The surface that the nanobody covered on the DUF4136 domain-containing protein from Prevotella was built from strands, helices and loops, with aromatic and aliphatic side chains lying among arginines and lysines. All structures and binding effects described here were predicted by computer, and none was measured in a laboratory.

Target sequence: MRFLKLMLIAILMVGFASSANAKGYQPAKLYMFGFAASFNDSTVFFTDIQEVNAYVKNDRNHFLADRSVYSYQLRSYLQTTGRSLHPTCVTMYATTRKEAEKKYARLKKKYMPILKGKAKGTNRYFIETIPVSEFTYTVSEPVEQEETQPSR

Starting nanobody, numbered sequentially rather than by an antibody scheme: QVQLQESGGGLVQAGGSLTLSCAVSGLISSIALMGWFRQAPGKEREFVAAINWSDGSTYYTDSVKGRFTISRDNAKNTVFLQMNSLKPEDTAVYYCAAALDDFDNPSVFKNLYDYWGQGTQVTVSS

Predicted complex (target, then binder):
Amino acid sequence: MRFLKLMLIAILMVGFASSANAKGYQPAKLYMFGFAASFNDSTVFFTDIQEVNAYVKNDRNHFLADRSVYSYQLRSYLQTTGRSLHPTCVTMYATTRKEAEKKYARLKKKYMPILKGKAKGTNRYFIETIPVSEFTYTVSEPVEQEETQPSR
Amino acid sequence: QVQLQESGGGLVQAGGSLTLSCAVSGLISSIALMGWFRQAPGKEREFVAAINWSDGSTYYTDSVKGRFTISRDNAKNTVFLQMNSLKPEDTAVYYCAAALDDFDNPSVFKNLYDYWGQGTQVTVSS
Repeated sequence: MRFLKLMLIAILMVGFASSANAKGYQPAKLYMFGFAASFNDSTVFFTDIQEVNAYVKNDRNHFLADRSVYSYQLRSYLQTTGRSLHPTCVTMYATTRKEAEKKYARLKKKYMPILKGKAKGTNRYFIETIPVSEFTYTVSEPVEQEETQPSR
Repeated sequence: QVQLQESGGGLVQAGGSLTLSCAVSGLISSIALMGWFRQAPGKEREFVAAINWSDGSTYYTDSVKGRFTISRDNAKNTVFLQMNSLKPEDTAVYYCAAALDDFDNPSVFKNLYDYWGQGTQVTVSS
């Protein structure tokens, strides 16, 4: 009985991973971070860059599967911790840490004050960083999608 | 890097149609998302439409749904905005934009677009 249960668990884990890959998704280690802002709020949020063993579409572009699910996780965190009531969140990622850091720095620069002009009501944002110790993504395992239901 | 040039703007009567084009040149293989924005005098630049370069998913602001269609021709590296049933409130300078990163809220964050065209005027007379 114990011996058979261990074999079933191993078979399920192997079959589950094979099924995801066979359905047009493949596992990929991504370097992921979130960005969030709200209408009429000058505070914007950046998470730290995290390693996520996620899934990408099994095509030439390898786009992140279930990207909106990761964005919802950040939205839920900001709402439940009281940091933002109605944030709009995006998920950014790359296949290497170096590329993720470049994307992070480029986006963050767009929200930094203009030092020479002393930010007189234009580009006036307050950046809050959310460390990985406070927010960590949970991997989303994609399910097969029919052609008739488009994502955003 | 990436250069964008709009064309096809002009004067049109209400109810009419126009097609805007955006010619894309430079490092085209790095583009993940293309969008159209518009700016009326004295207003902030607002989102109109976007197309994901890889899977062709499209996004529209509510006021243009059913009237405007964004499309692409990868062979010519061109993005189009077909504008039908034009209204005077569609009068604006229209800008093409490109993002090097795909993102799941293309309508909200104009700051996530990395390159912009010079704009083309669309004027809809009543």

The binder initially engaged almost entirely through CDR3, whose aspartates paired with the target's Arg67, Lys103, Arg106 and Lys110, while its Phe109 covered a largely nonpolar patch on the strands. This was the first working design, against which mutations were compared until another replaced it.

In the first round, the CDR3 mutation p.Val108Leu was predicted to be harmless. Valine and leucine both rested against the target's Thr88, so the extra carbon found no new partner. Valine stayed.

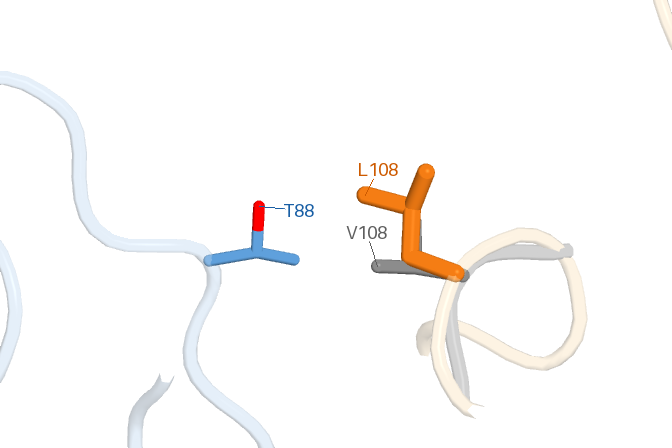
The binder's p.Val108Leu beside target Thr88, with the old side chain gray, the new one orange and target residues blue. Throughout, dashed lines are the polar contacts of just the one model drawn; a bond that most other predictions lack is treated as absent in the text.

With p.Asn52His in CDR2, predicted affinity was essentially unchanged. Asparagine had only grazed the target's Phe63 and histidine made no lasting contact, suggesting a peripheral position. The mutation was not kept.

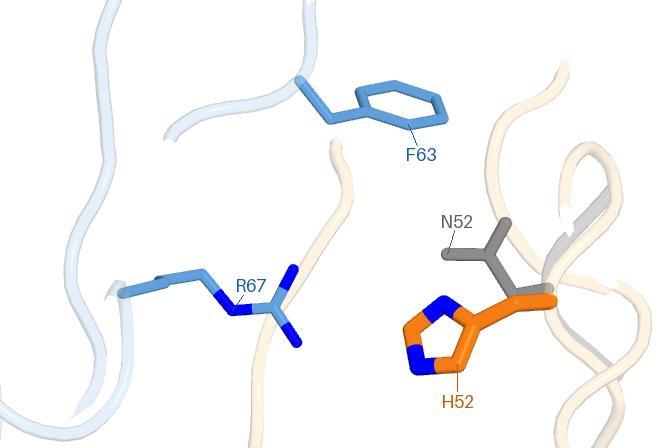
The site of p.Asn52His, with target Phe63 and Arg67.

The CDR3 mutation p.Asp104Asn was likewise predicted to be harmless. Aspartate had lain against the target's Arg67 and hydrogen-bonded to Ser71 and the Thr91 backbone. In a shifted pose, asparagine met the target's Tyr93 and hydrogen-bonded to Lys103 and, through its own backbone, to Arg67. Gains and losses elsewhere apparently balanced, and aspartate remained.

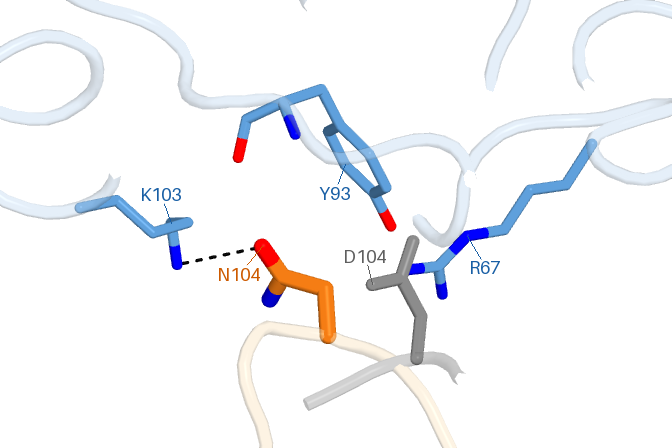
The p.Asp104Asn site with target Arg67, Tyr93 and Lys103, the old binder laid onto the new pose.

Together in CDR3, p.Leu100Met, p.Asn111Gly and p.Asp114Glu were predicted to diminish binding. The binder's Leu100 had brushed target Arg106, its Asn111 had touched target Tyr111 and bonded through its backbone to Lys110, and its Asp114 had formed salt bridges with target Arg106 and Lys110. The variant could not be placed reliably and was dropped. Removing a side chain or lengthening an acid may have spoiled the fit against this helix.

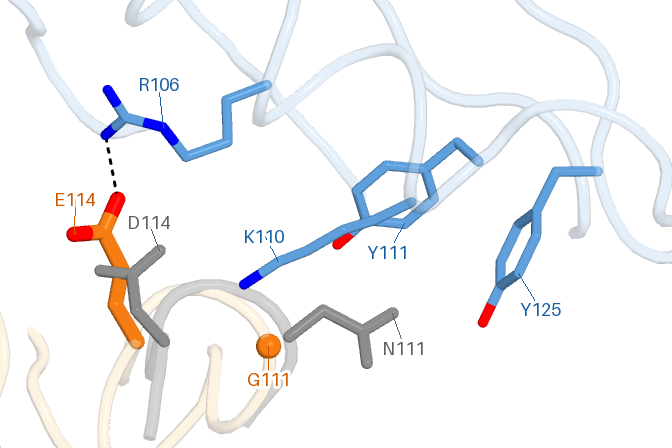
The mutations p.Asn111Gly and p.Asp114Glu, with target Arg106, Lys110, Tyr111 and Tyr125.

On its own, p.Leu100Arg was predicted to be helpful, and it entered the working design. Arginine lay against the target's Arg106 more fully than leucine had, despite their like charges. The binder's Asp114 lost its salt bridge to that residue, while its Asp104 gained one with target Arg67 and its Asp55 reached target Phe63. Arginines can stack face to face, but the benefit may equally have come from these indirect changes.

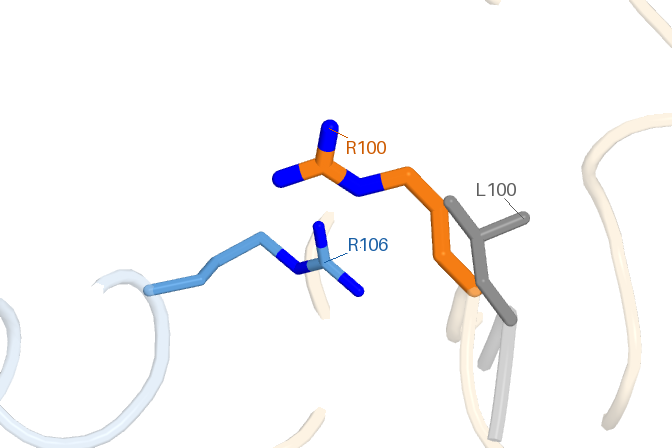
The mutation p.Leu100Arg next to target Arg106.

A round combining p.Asn52Glu, p.Phe103Ile and p.Phe109Leu was predicted to bind worse and was discarded. The binder's Asn52 and CDR3 Phe103 had made only glancing contacts, but its Phe109 had covered the target's Phe35, Ala37, Thr88 and Val90. No dependable pose emerged. Losing that broad ring was a plausible cause, though it was not tested alone.

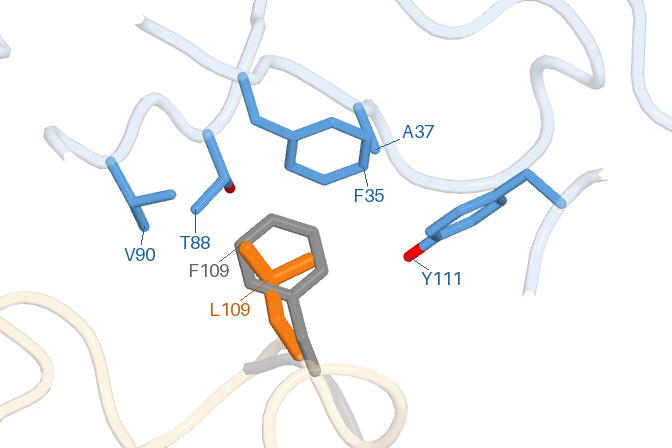
The mutation p.Phe109Leu among target Phe35, Ala37, Thr88, Val90 and Tyr111.

Predicted affinity also decreased with p.Asp102Trp and p.Asn105Met in CDR3. The aspartate had held the target's Arg67 by a salt bridge and a backbone hydrogen bond, and the asparagine had touched target Thr88 and bonded to the Cys89 backbone. Larger, hydrophobic side chains were probably poor substitutes for these polar groups, although the pose was too uncertain to tell. Neither was retained.

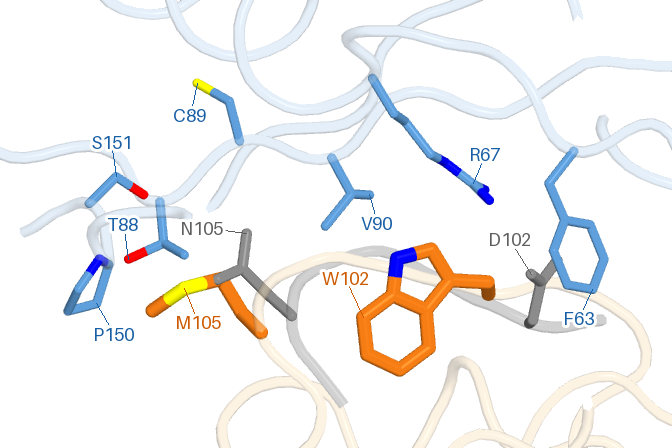
The mutations p.Asn105Met and p.Asp102Trp, with target residues including Arg67, Thr88, Cys89 and Val90.

The CDR3 trio p.Asp101Asn, p.Asp104Asn and p.Tyr113Pro was predicted to be very harmful, and was rejected. The binder's Asp101 had paired with target Lys103 and Arg106, and its Asp104 with Arg67, while its Tyr113 had skimmed Lys110. No trustworthy placement was found. Neutralizing acids on a basic surface could have been costly, as could proline's backbone constraint. Asn104 had been tolerated earlier, but before the aspartate acquired its salt bridge.

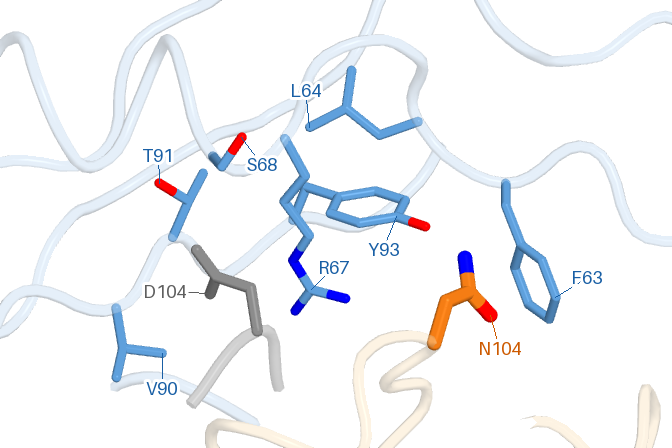
The p.Asp104Asn site with target residues including Arg67, Val90 and Thr91, the variant laid onto the earlier design's pose.

The pair p.Ala32Gly in CDR1 and p.Pro106Gly in CDR3 was predicted to boost binding greatly, and both joined the working design. Position 32 stayed clear of the target, and Gly106 only brushed target Thr88 and Val90, which proline had not steadily reached. Nearby, the binder's Val108 left target Thr88, its Phe109 left Val90, and both met target Phe39. Its Phe103 settled against target Met92, while its Asn111 lost the backbone bond to Lys110. Glycine's freedom may have let the loops reseat, but neither mutation could be credited separately.

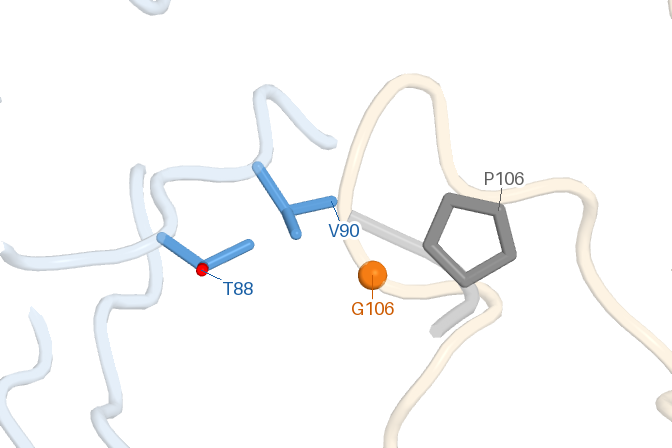
The p.Pro106Gly site with target Thr88 and Val90, the old binder laid onto the new pose.

With p.Asp101Gln, p.Asn111Leu and p.Tyr113Phe, predicted affinity decreased sharply. The binder's Asp101 had touched target Met92 and paired with Arg106, and its Asn111 now lay against target Tyr111 and Tyr125, hydrogen-bonding to the latter. Its Tyr113 had no stable partner. The variant's pose was unresolved, but glutamine lacks the charge and leucine the polar group that those bonds used. The working design stood.

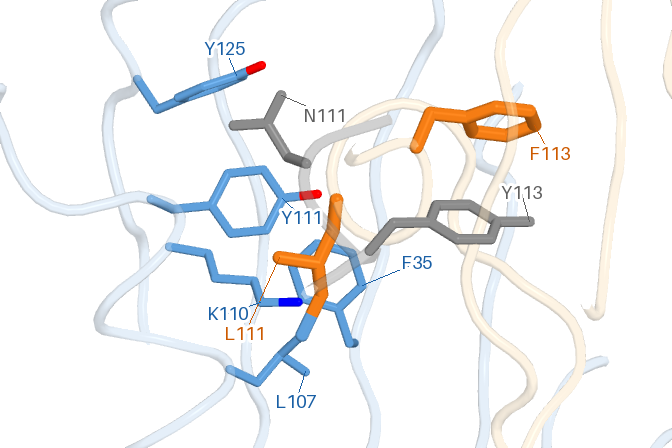
The mutations p.Asn111Leu and p.Tyr113Phe, with target residues including Lys110, Tyr111 and Tyr125.

A variant carrying p.Ser54Asn and p.Asp55Gly in CDR2 and p.Ser107Ala in CDR3 was predicted to bind better and became the working design. Serine and aspartate had both leaned on the target's Phe63. Their replacements touched it only lightly, with asparagine also grazing target Asn61, and binder position 107 had no regular contact before or after. These contacts did not explain the gain.

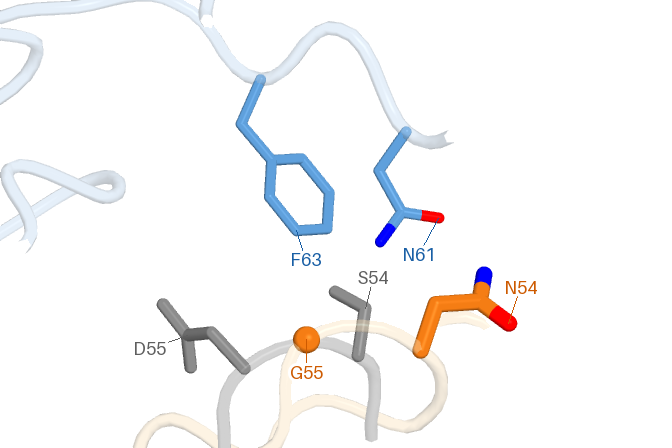
The mutations p.Ser54Asn and p.Asp55Gly beside target Asn61 and Phe63.

Combining p.Ser57Gln, p.Phe109His and p.Asn111Asp was predicted to diminish binding severely. Position 57 in CDR2 remained off the interface. Histidine kept phenylalanine's contacts with target Ala37 and Thr88 but lost Ser38 and Phe39, and the binder's Val108 lost Phe39 too. Aspartate preserved the hydrogen bond to target Tyr125 and added a backbone bond to Lys110. Poorer nonpolar coverage seemed the likelier cost, and the set was abandoned.

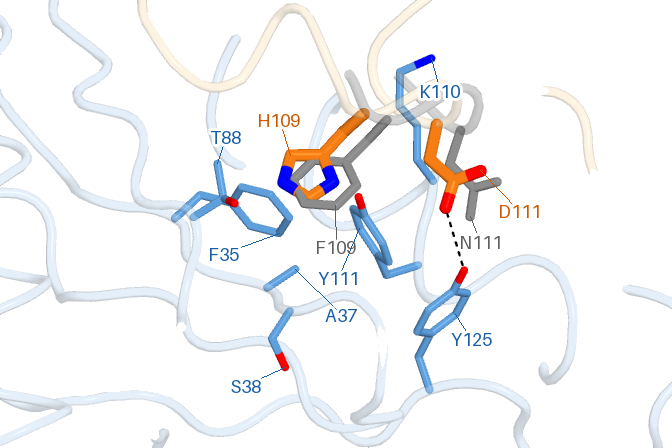
The mutations p.Phe109His and p.Asn111Asp, with target residues including Ala37, Ser38, Thr88, Lys110 and Tyr125.

The single mutation p.Gly55Lys left predicted binding about the same. Lysine's long chain restored fuller contact with the target's Phe63, which apparently added little. Glycine was kept.

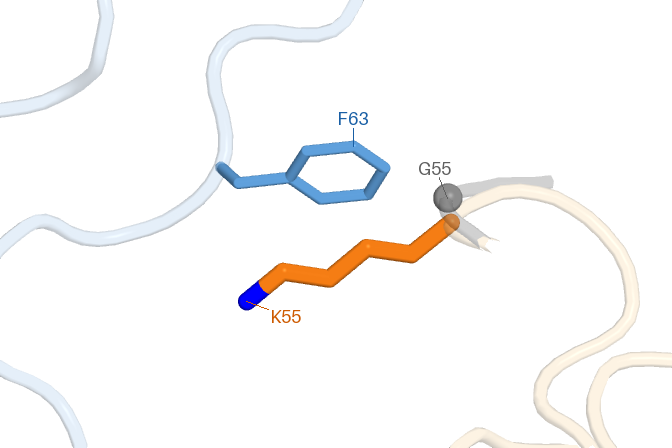
The mutation p.Gly55Lys beside target Phe63.

The pair p.Asp102Met and p.Asp104Ser was predicted to bind far worse and was set aside. Both aspartates had engaged the target's Arg67, Asp102 through a salt bridge. Without them the binder had no credible placement, consistent with that arginine needing an acidic partner.

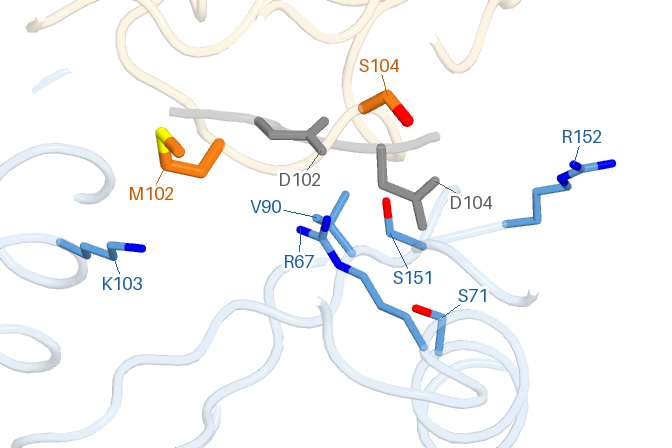
The mutations p.Asp102Met and p.Asp104Ser with target residues including Arg67 and Ser71, the variant laid onto the earlier design's pose.

Introduced together, p.Tyr59Val, p.Phe103Ser and p.Asn111Leu were predicted to be highly harmful. Position 59, by CDR2, had no steady contact either way. Phenylalanine had rested on target Met92 and Leu107, whereas serine merely skimmed Arg67 and Val90. Leucine kept target Tyr111 and made a backbone bond to Lys110 but lost Tyr125. The pose shifted, and the binder's Asp102 lost its backbone bond to target Arg67. Lost packing and hydrogen bonding may both have contributed, and none of these mutations was adopted.

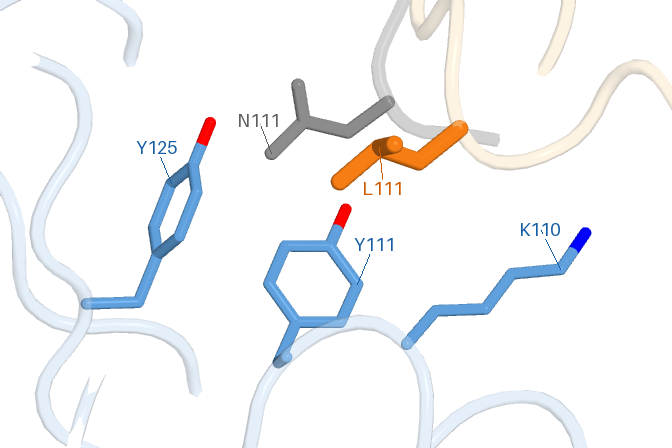
The mutation p.Asn111Leu with target Lys110, Tyr111 and Tyr125.

The best design overall carried p.Ala32Gly, p.Ser54Asn, p.Asp55Gly, p.Leu100Arg, p.Pro106Gly and p.Ser107Ala. Its interface was modelled with confidence, and it was predicted to bind far better than the starting nanobody.

Final sequence: QVQLQESGGGLVQAGGSLTLSCAVSGLISSIGLMGWFRQAPGKEREFVAAINWNGGSTYYTDSVKGRFTISRDNAKNTVFLQMNSLKPEDTAVYYCAAARDDFDNGAVFKNLYDYWGQGTQVTVSS

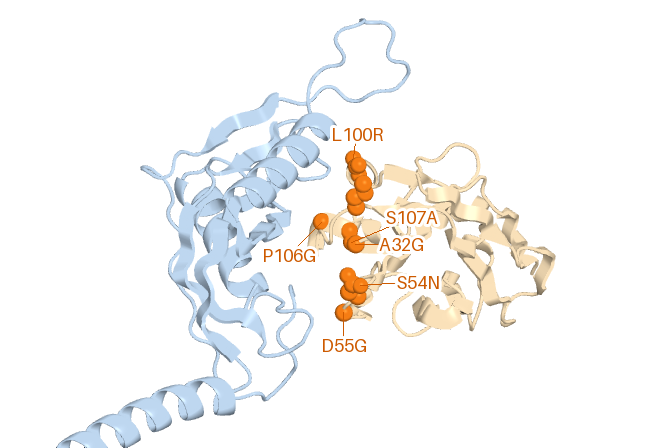
The whole final complex, with the target pale blue, the binder pale orange and side chains that differ from the start as orange spheres.

On this target, the predictions favored a CDR3 that offered acids to the basic residues: binder Asp101 for Arg106, Asp102 and neighboring Asp104 for Arg67, and Asp114 for Lys110. They favored large hydrophobic rings, with binder Phe103 on target Met92 and Leu107, and binder Phe109 across target Ala37, Ser38, Phe39 and Thr88. A small polar side chain, binder Asn111, suited target Tyr111 and Tyr125. Arginine was preferred to leucine at binder position 100, and glycines at 32 and 106 were favored as a pair, while extra bulk at 55 or 108 brought nothing. The changes to avoid, judged mostly from combined mutations, were stripping out the CDR3 acids, shrinking either phenylalanine, and making Asn105 or Asn111 hydrophobic.